Residue replacements in a minibinder against a pyridoxamine 5'-phosphate oxidase domain protein

The target was a pyridoxamine 5'-phosphate oxidase N-terminal domain-containing protein from Actinomycetota.

Target sequence: MTEPLPANVRAFVEAQPVGILATTRPDGSIRQSLVYHVLDGDRIEISTLGSRAKARDVARIGRASYCVPAHERPFASVTLEGPARIVTEGAGAITTALFGKIFGTPPDPPLTDEAVAAMDRVILELTVARAYGASYLPED

Starting binder sequence: QIVKSFEDAIEFLEELSTSSEAQVKAFEAFESYMDKVEEKGEPSIELKEKFRKKAQEVVKKYEENQ

A model of the two together, with the target as the first chain:
């Protein structure tokens, strides 16, 4: 699926802070991790340490699945799947936005790419090719 | 109660330092905490105390180097 996310799915994903990221281990089994995310266009952006296993799984496989559950009633969830990659260009701005979401106030001054690289931070970026589970979401 | 435990942990980091950079550096301790909670399927007092001690150490070291 290469079209933009439906407005109701986008709104739901943007409203939730945390999801479950599924990546593929070297032995082919599934790794699941709790992560914070931001949504940018049709891309899920996750700031993580480049040495973390989830980042290494993505660097090797180039795909991920991400389940975003509702944290309040009415209970629902959306699963997002597609190509994934590790990105360093723009990681400062994305990490700044993510920490603004997490802490309610973004780092000020904003983090630079150089600063986050010094912390071993990279962006795990999932490009949404398929979304499902949205049947419980409000219509536009 | 995992989401509530994570929200409490974030509040702790916010109160630990007003420096955004210190909070970002201490976030690694929270990431490790999230992994351990996921592995056990629930938060615990032991995991929470380990997270808090590590976060305090990171913030103290950061402030000493300023």
């Amino acid at each position: 699926m290469t079209e933009p996310l439906p407005a109701n799915v986008r709104a739901f994903v943007e409203a939730q802070p945390v999801g479950i990221l599924a990546t593929t281990r070297p032995d082919g089994s599934i790794r699941q991790s709790l992560v914070y995310h931001v949504l940018d266009g049709d891309r899920i952006e996750i700031s993580t340490l480049g040495s973390r296993a989830k980042a290494r799984d993505v660097a090797r496989i180039g795909r991920a699945s991400y389940c975003v559950p509702a944290h309040e009633r009415p209970f629902a969830s959306v699963t997002l799947e597609g190509p994934a990659r590790i990105v360093t260009e723009g990681a400062g701005a994305i990490t700044t936005a993510l920490f603004g979401k997490i802490f309610g106030t973004p780092p000020d001054p904003p983090l630079t790419d150089e600063a986050v690289a010094a912390m071993d931070r990279v962006i795990l970026e999932l490009t949404v090719a398929r979304a499902y589970g949205a049947s419980y979401l409000p219509e536009d | 109660q995992i989401v509530k435990s994570f929200e409490d942990a974030i509040e702790f980091l916010e109160e630990l330092s007003t420096s955004s950079e210190a909070q970002v550096k201490a976030f690694e301790a929270f990431e490790s905490y999230m992994d351990k909670v996921e592995e056990k399927g629930e938060p615990s007092i032991e995991l929470k105390e380990k997270f808090r001690k590590k976060a305090q150490e990171v913030v103290k070291k950061y402030e000493e180097n300023q």

All structures and binding outcomes below were computed, and none was measured.

Trial 1. E38S+S44T+K48G was applied to the starting binder, the initial reference. Glu38 had packed against target Ser33 and hydrogen-bonded to the target's Leu34 backbone, while Ser44 and Lys48 had no steady contact. The combination was predicted to strengthen binding and became the reference. The binder shifted, Ser38 and Thr44 only grazed the target, and the Gly48 backbone hydrogen-bonded to target Tyr36. Removing the lysine side chain may have allowed a closer approach, although no replacement was tested alone.

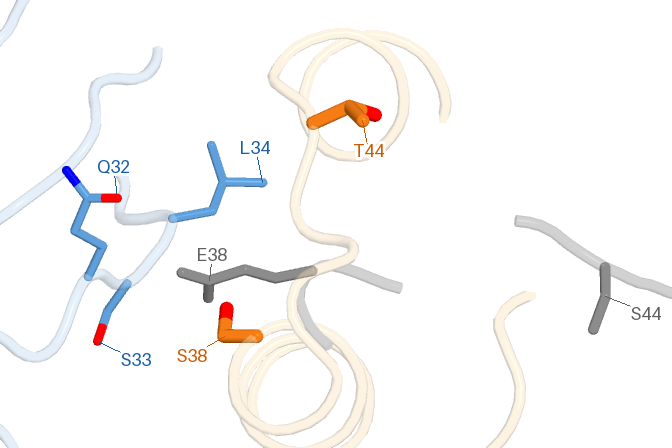
E38S and S44T near target Gln32, Ser33 and Leu34, with old side chains gray, new ones orange and target residues blue. The close-ups each come from a single predicted structure, whose polar contacts are dashed; only those that persist from model to model count as bonds in the text.

Trial 2. F27W+S38Q+I45Y changed Phe27, which lay against target Tyr36, Phe99, Ile102, Phe103 and Arg121, along with the lightly touching Ser38 and Ile45, which met target Val18 and Pro69. Against the reference, the variant lost on predicted affinity and was dropped. It could not be placed reliably on the target. The larger rings may have crowded the interface.

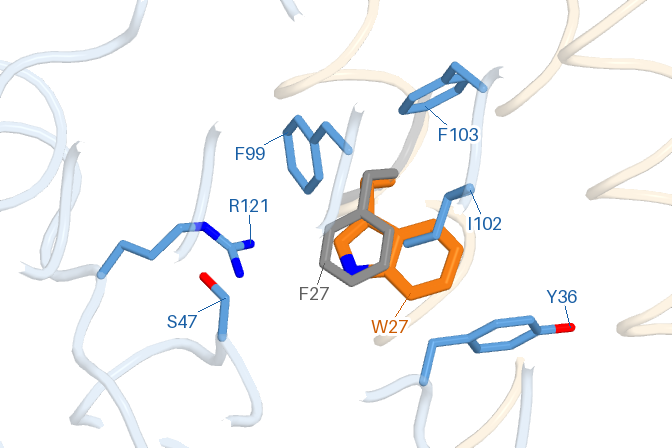
F27W among target Tyr36, Phe99, Ile102, Phe103 and Arg121.

Trial 3. F27Y+R52D+V59P altered Phe27 together with binder Arg52, which touched target Pro17 and Ile102, and Val59, which touched target Thr105. Predicted affinity fell sharply, and the reference was kept. No dependable complex emerged. A hydroxyl in a mostly nonpolar site, a charge reversal and a proline within the third helix were all plausible causes.

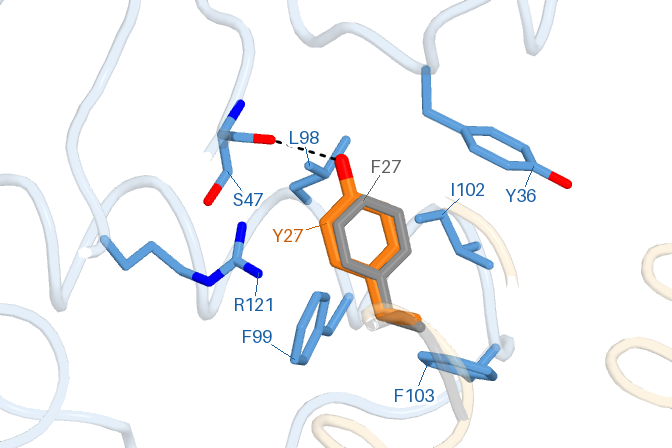
F27Y among target Tyr36, Phe99, Ile102, Phe103 and Arg121.

Trial 4. A26I replaced an alanine that just reached target Phe103. In short, the prediction was worse binding, and the replacement was discarded. Ile26 packed on that ring, but binder Phe27 lost contact with it and Ile45 left target Val18. The bulky, branched side chain may have disturbed its neighbors.

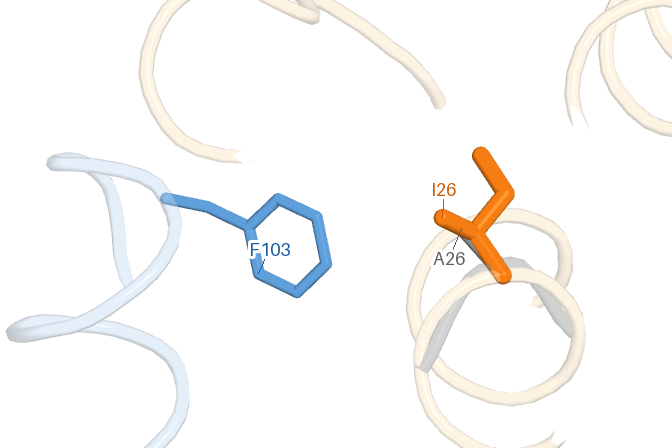
A26I beside target Phe103.

Trial 5. A26S changed the same alanine at the edge of target Phe103. It was predicted to strengthen binding and was carried forward. Ser26 rested against the ring, while binder Ser20 gained a backbone hydrogen bond with target Asp108 and packing on target Pro109. Together with trial 4, this suggested room for only a small increase in size.

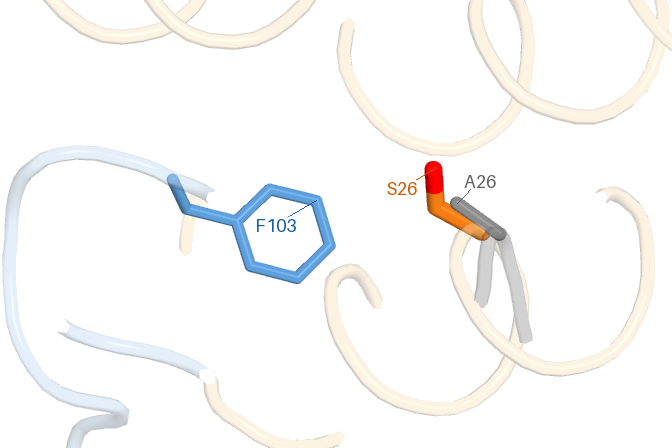
A26S beside target Phe103.

Trial 6. Q23M+M34I+S38E restored the original glutamate at position 38, where serine now had no steady contact. Gln23 had touched target Phe99, Phe103 and Pro107 and hydrogen-bonded to the target's Thr105 backbone, and Met34 had touched target Leu34. The variant won on predicted affinity and became the reference. Met23 traded the hydrogen bond for packing on target Thr105 and Pro106, Ile34 held the existing contact, and Glu38 again met target Ser33. Flexible, nonpolar methionine may have suited the surrounding rings, but its contribution was not isolated.

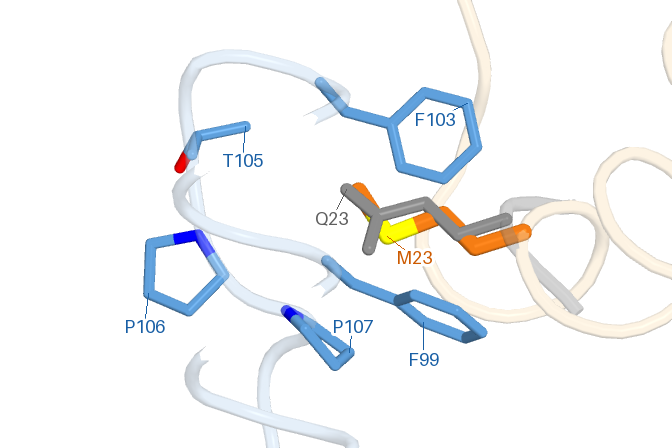
Q23M among target Phe99, Phe103, Thr105, Pro106 and Pro107.

Trial 7. E49L replaced a third-helix glutamate that had no steady target contact. Predicted affinity increased, and the replacement was retained. Leu49 packed against target Pro17, Val18 and His71, and binder Arg52 gained a hydrogen bond to the target's Lys101 backbone. Leucine probably covered a largely nonpolar patch that a carboxylate could not use.

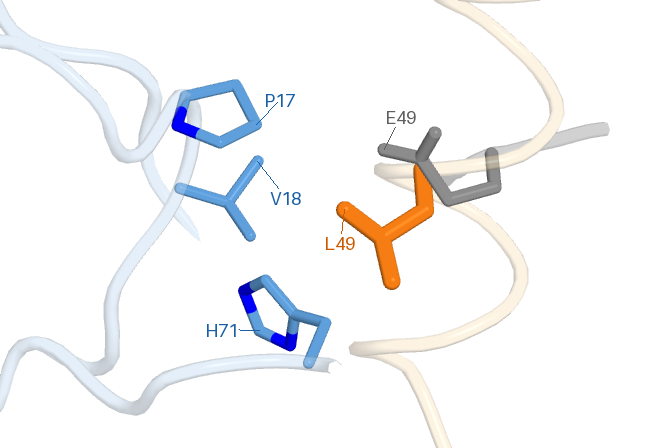
E49L near target Pro17, Val18 and His71, with the old binder laid onto the new pose.

Trial 8. V24A+F27V+E28G shortened neighboring side chains in the second helix. Val24 had touched target Phe99, Leu111 and Met119, Phe27 had touched target Tyr36, Phe99, Ile102 and Arg121, and Glu28 had formed a salt bridge with that arginine. The computed result was weaker binding, so the reference stood. Ala24 reached only target Met119, Val27 met only target Phe99 and Phe103, and the salt bridge disappeared. The smaller residues probably left the interface underfilled.

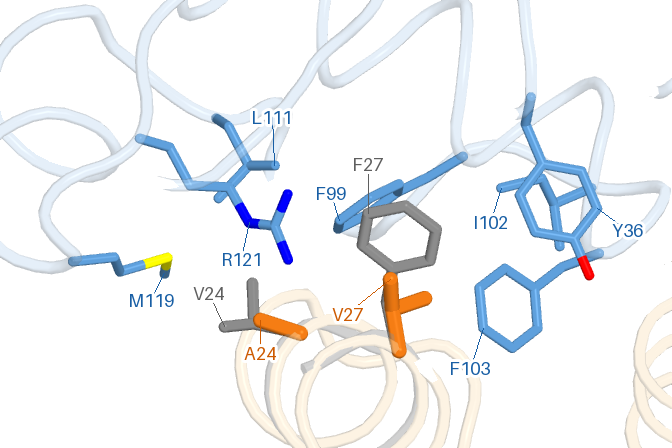
F27V and V24A near target Tyr36, Phe99, Ile102, Phe103, Leu111, Met119 and Arg121.

Trial 9. S32E replaced a serine that brushed target Arg52. It was predicted to weaken binding greatly and was rejected. Glu32 also only brushed the arginine, without forming a salt bridge. The binder shifted, separating Ser20 from target Asp108 and Pro109 and Ser26 from target Phe103. These losses may have mattered, but the contacts did not reveal what caused the shift.

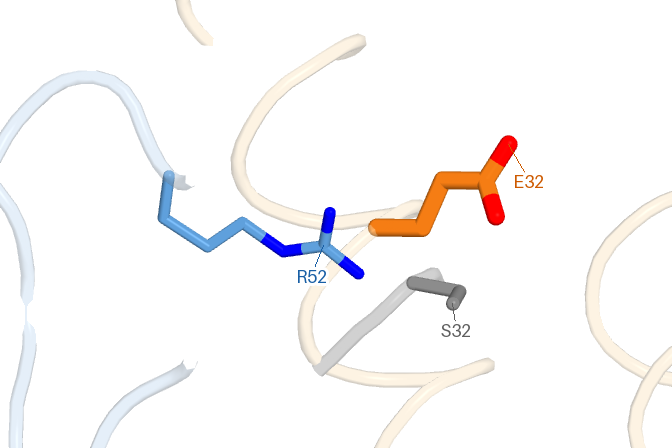
S32E near target Arg52.

Trial 10. L16E+S20P+M23L changed Leu16, which had no steady contact, Ser20, which hydrogen-bonded to the backbone of target Asp108 and Pro109 and packed on target Pro109 and Leu111, and Met23, which spanned the target's Phe99, Phe103 and Thr105 to Pro107. The variant roughly tied on predicted affinity and was not adopted. Glu16 stayed clear of the target, Pro20 packed along target Pro107 to Pro109 without the hydrogen bonds, and Leu23 no longer reached target Thr105 or Pro106. Gains and losses may have canceled.

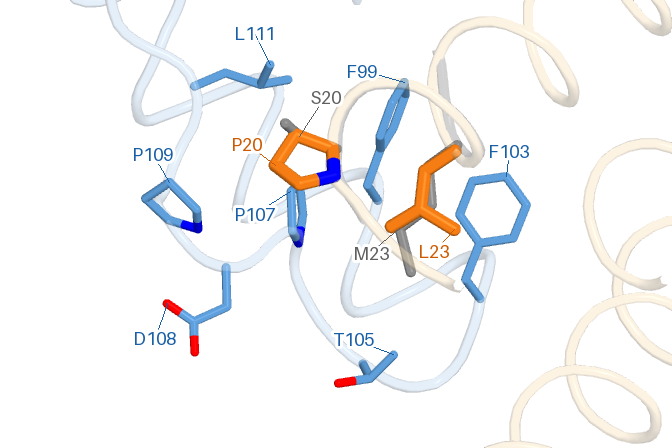
M23L and S20P near target Phe99, Phe103, Thr105, Pro107, Asp108, Pro109 and Leu111.

Trial 11. L16E+S20P+K36E repeated the replacements of Leu16 and the loop-contacting Ser20, left Met23 intact and changed Lys36, which had no steady contact. Predicted affinity rose, and this variant became the reference. Pro20 packed against target Pro107, Pro109 and Leu111, binder Val59 moved from target Thr105 to Phe103, and neither glutamate engaged the target. Proline is well tolerated at the start of a helix and may have suited this proline-rich loop. The difference from trial 10 could have come from keeping Met23, from K36E or from both.

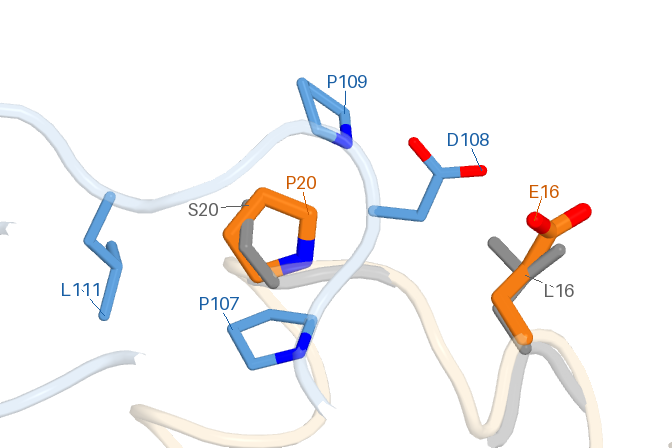
S20P and L16E, shown with target Pro107, Asp108, Pro109 and Leu111.

Trial 12. F30P+E31L+F51H replaced Phe30, which lay on target Tyr36, Glu31, which formed a salt bridge with target Arg121, and Phe51, which lay on target Ile102 and Phe103. In short, much worse binding was predicted, and the variant was dropped. Its position on the target was uncertain. Proline could have distorted the second helix, while the other replacements removed a pairing charge and made a nonpolar contact more polar.

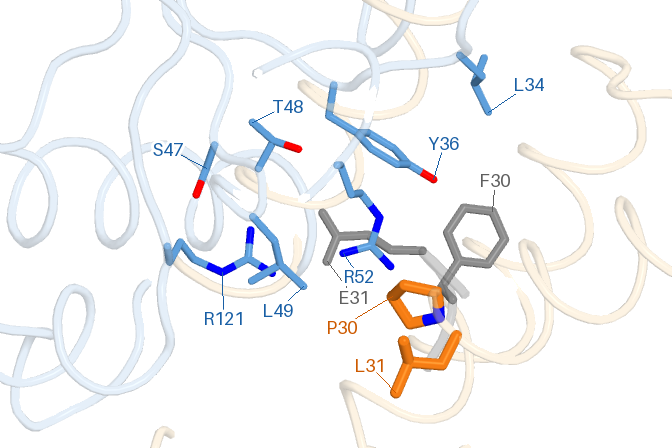
E31L and F30P near target Leu34, Tyr36 and Arg121, with the variant laid onto the earlier design's pose.

Trial 13. S19T replaced a loop serine that grazed target Pro107 and Asp108. It was predicted to leave binding about as it was, and the reference was kept. Thr19 made the same faint contacts, so the extra methyl group apparently found little to pack against.

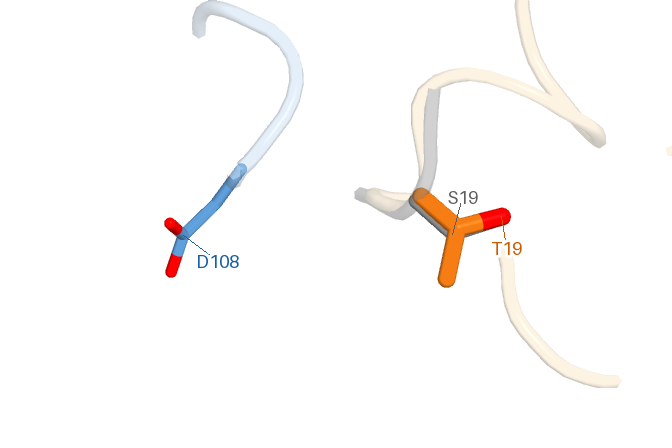
S19T beside target Asp108.

Trial 14. F30L+R52K+Q56L changed Phe30, which lay on target Tyr36, and binder Arg52, which touched target Pro17, Ile102 and the Lys101 backbone. It also changed Gln56, which hydrogen-bonded to the backbone of target Lys101 and Ile102 and packed on target Ile102 to Gly104. The variant lost to the reference on predicted affinity and was discarded. Leu30 and Lys52 preserved their predecessors' contacts, but Leu56 touched only target Phe103. Losing the glutamine's hydrogen bonds to the end of a target helix was a likely, though unisolated, cause.

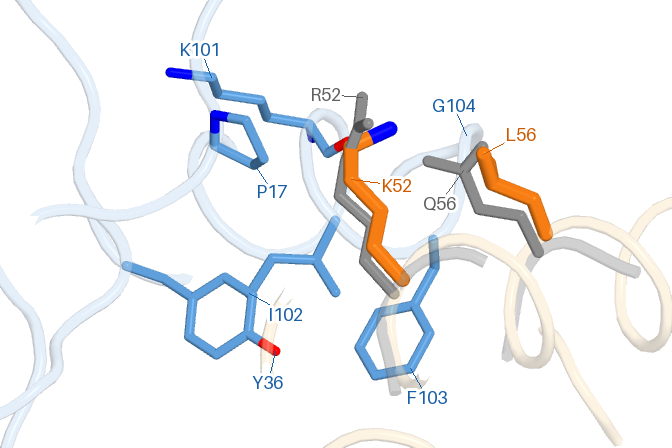
R52K and Q56L near target Pro17, Tyr36 and Lys101 to Gly104.

Trial 15. F30Y+E31Y+F51Y put tyrosines at the positions contacting target Tyr36, Arg121 and the Ile102 and Phe103 pair, respectively. Predicted affinity decreased steeply, leaving the reference in place. The modelled complex was too uncertain to interpret. As in trial 12, the Glu31 charge was removed, and the added hydroxyls may also have been hard to accommodate.

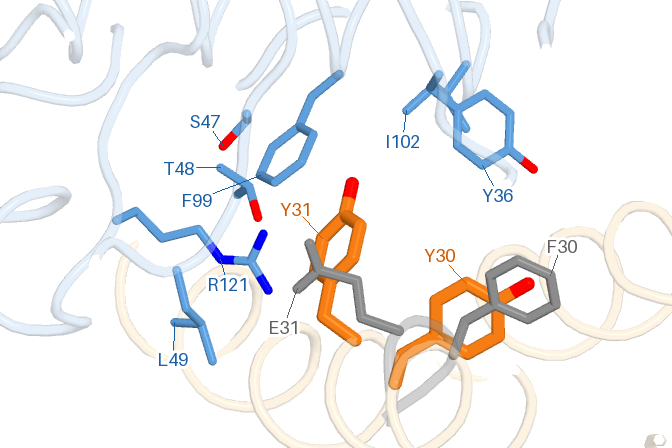
E31Y and F30Y near target Tyr36, Phe99, Ile102 and Arg121.

Trial 16. E63R replaced a glutamate that packed against and hydrogen-bonded to target Thr105. The prediction amounted to little change in binding, and the replacement was not kept. Arg63 retained the packing without the hydrogen bond, suggesting that this peripheral bond contributed little.

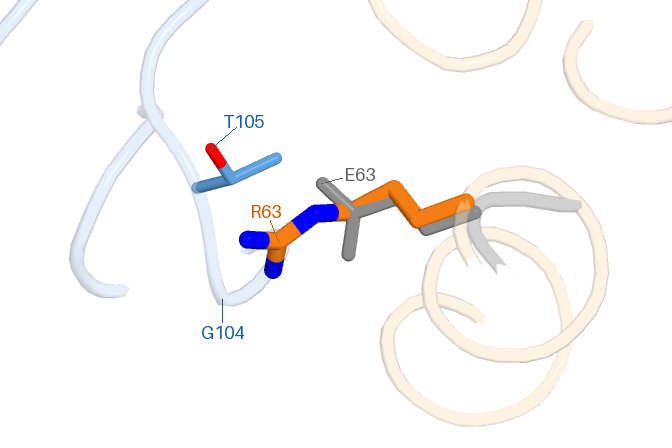
E63R near target Gly104 and Thr105.

Trial 17. E14K reversed the charge of a first-helix residue that by now had no steady target contact. It was predicted to weaken binding substantially and was rejected. Lys14 made no steady contact either, while binder Glu28 lost packing on target Arg121 and Pro20 gained it on target Asp108. These small changes did not explain so large an effect.

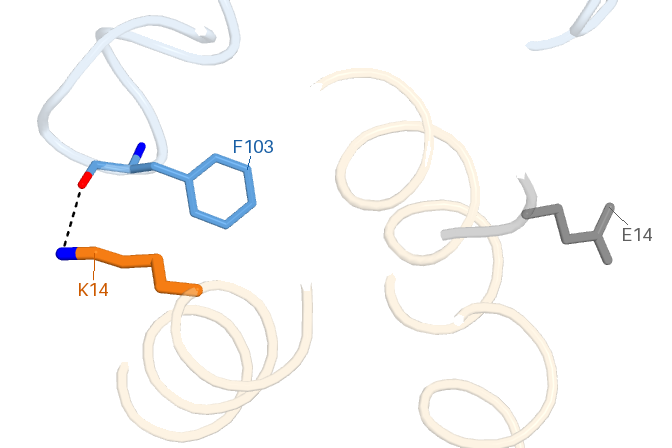
E14K shown with target Phe103, the old binder laid onto the new pose.

Trial 18. M23Q+I45L+R52L changed Met23, set against the target's phenylalanines and Thr105 to Pro107 loop, Ile45, now against target Ile20, and binder Arg52, against target Pro17, Lys101 and Ile102. The variant was about level on predicted affinity, so the reference remained. Gln23 recovered its hydrogen bond to the target's Thr105 backbone, Leu45 met target Pro69, and Leu52 packed on target Pro17 and Tyr36 without arginine's hydrogen bond. These positions appeared to accept alternative contacts, at least in combination.

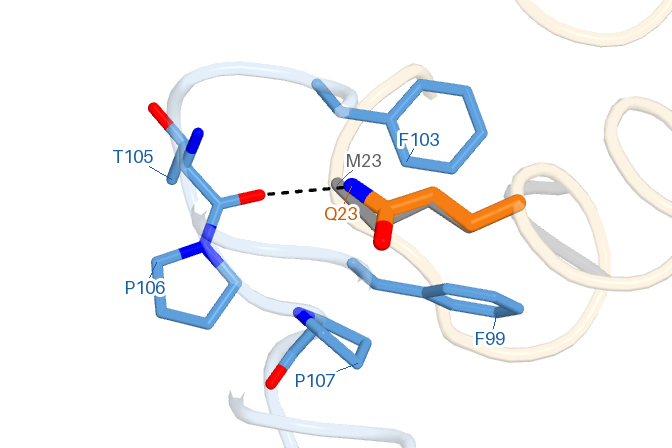
M23Q among target Phe99, Phe103, Thr105, Pro106 and Pro107.

Trial 19. E38V replaced the glutamate that packed against target Ser33 and hydrogen-bonded to the target's Leu34 backbone. Predicted affinity dropped markedly, and the replacement was discarded. Val38 had no steady contact, while binder Ile45 gained target Val18 and Gly19. Because serine had been tolerated here in earlier references, the lost hydrogen bond was probably not the whole explanation. A nonpolar, branched side chain may also have suited this helical position poorly.

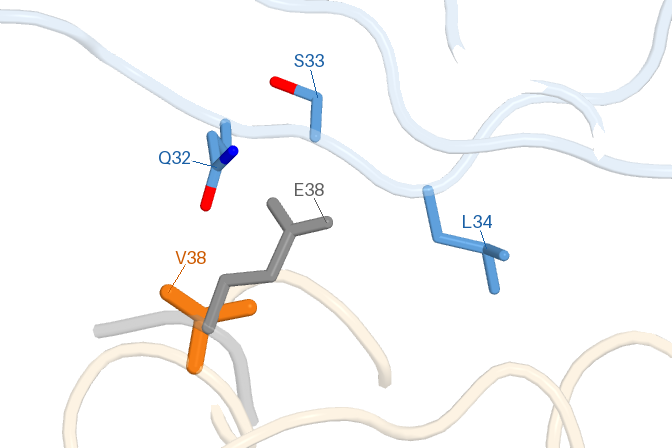
E38V near target Gln32, Ser33 and Leu34.

The best design was that of trial 11, predicted to bind far better than the start and with a confidently modelled interface. It carried L16E+S20P+Q23M+A26S+M34I+K36E+S44T+K48G+E49L.

Final binder sequence: QIVKSFEDAIEFLEEESTSPEAMVKSFEAFESYIDEVEEKGEPTIELGLKFRKKAQEVVKKYEENQ

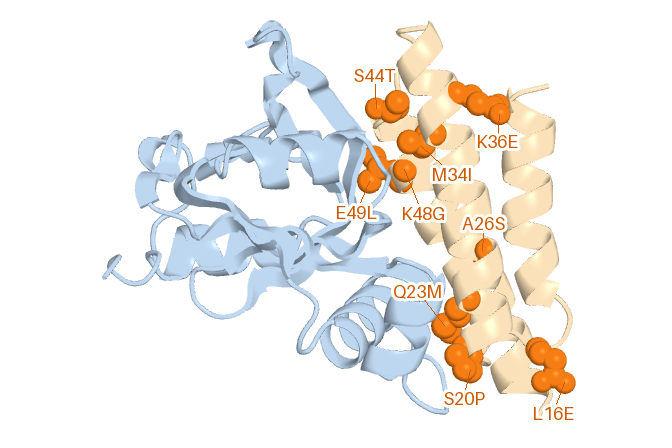
The final complex, with the target pale blue, the binder pale orange and side chains that differ from the start as orange spheres.

The predictions favored a nonpolar face on the binder's second and third helices. Met23, Val24, Phe27, Phe30 and Phe51 together covered target Tyr36, Phe99, Ile102 and Phe103, with Pro20 against the target's proline-rich loop and Gly48 close to target Tyr36. The clearest individual gains came from a small serine at binder position 26 and a leucine at 49, facing target Pro17, Val18 and His71. The favored polar contacts were Glu28 and Glu31 with target Arg121, Asp35 with target Arg52, and Glu38 and Gln56 with the target backbone.

The predictions disfavored binder Ile26, Glu32, Lys14 and Val38, each tested alone. On the weaker evidence of combined replacements, they also argued against resizing Phe27, removing the Glu28 or Glu31 charges, making Phe51 more polar, losing the Gln56 amide and placing proline in the middle of a helix.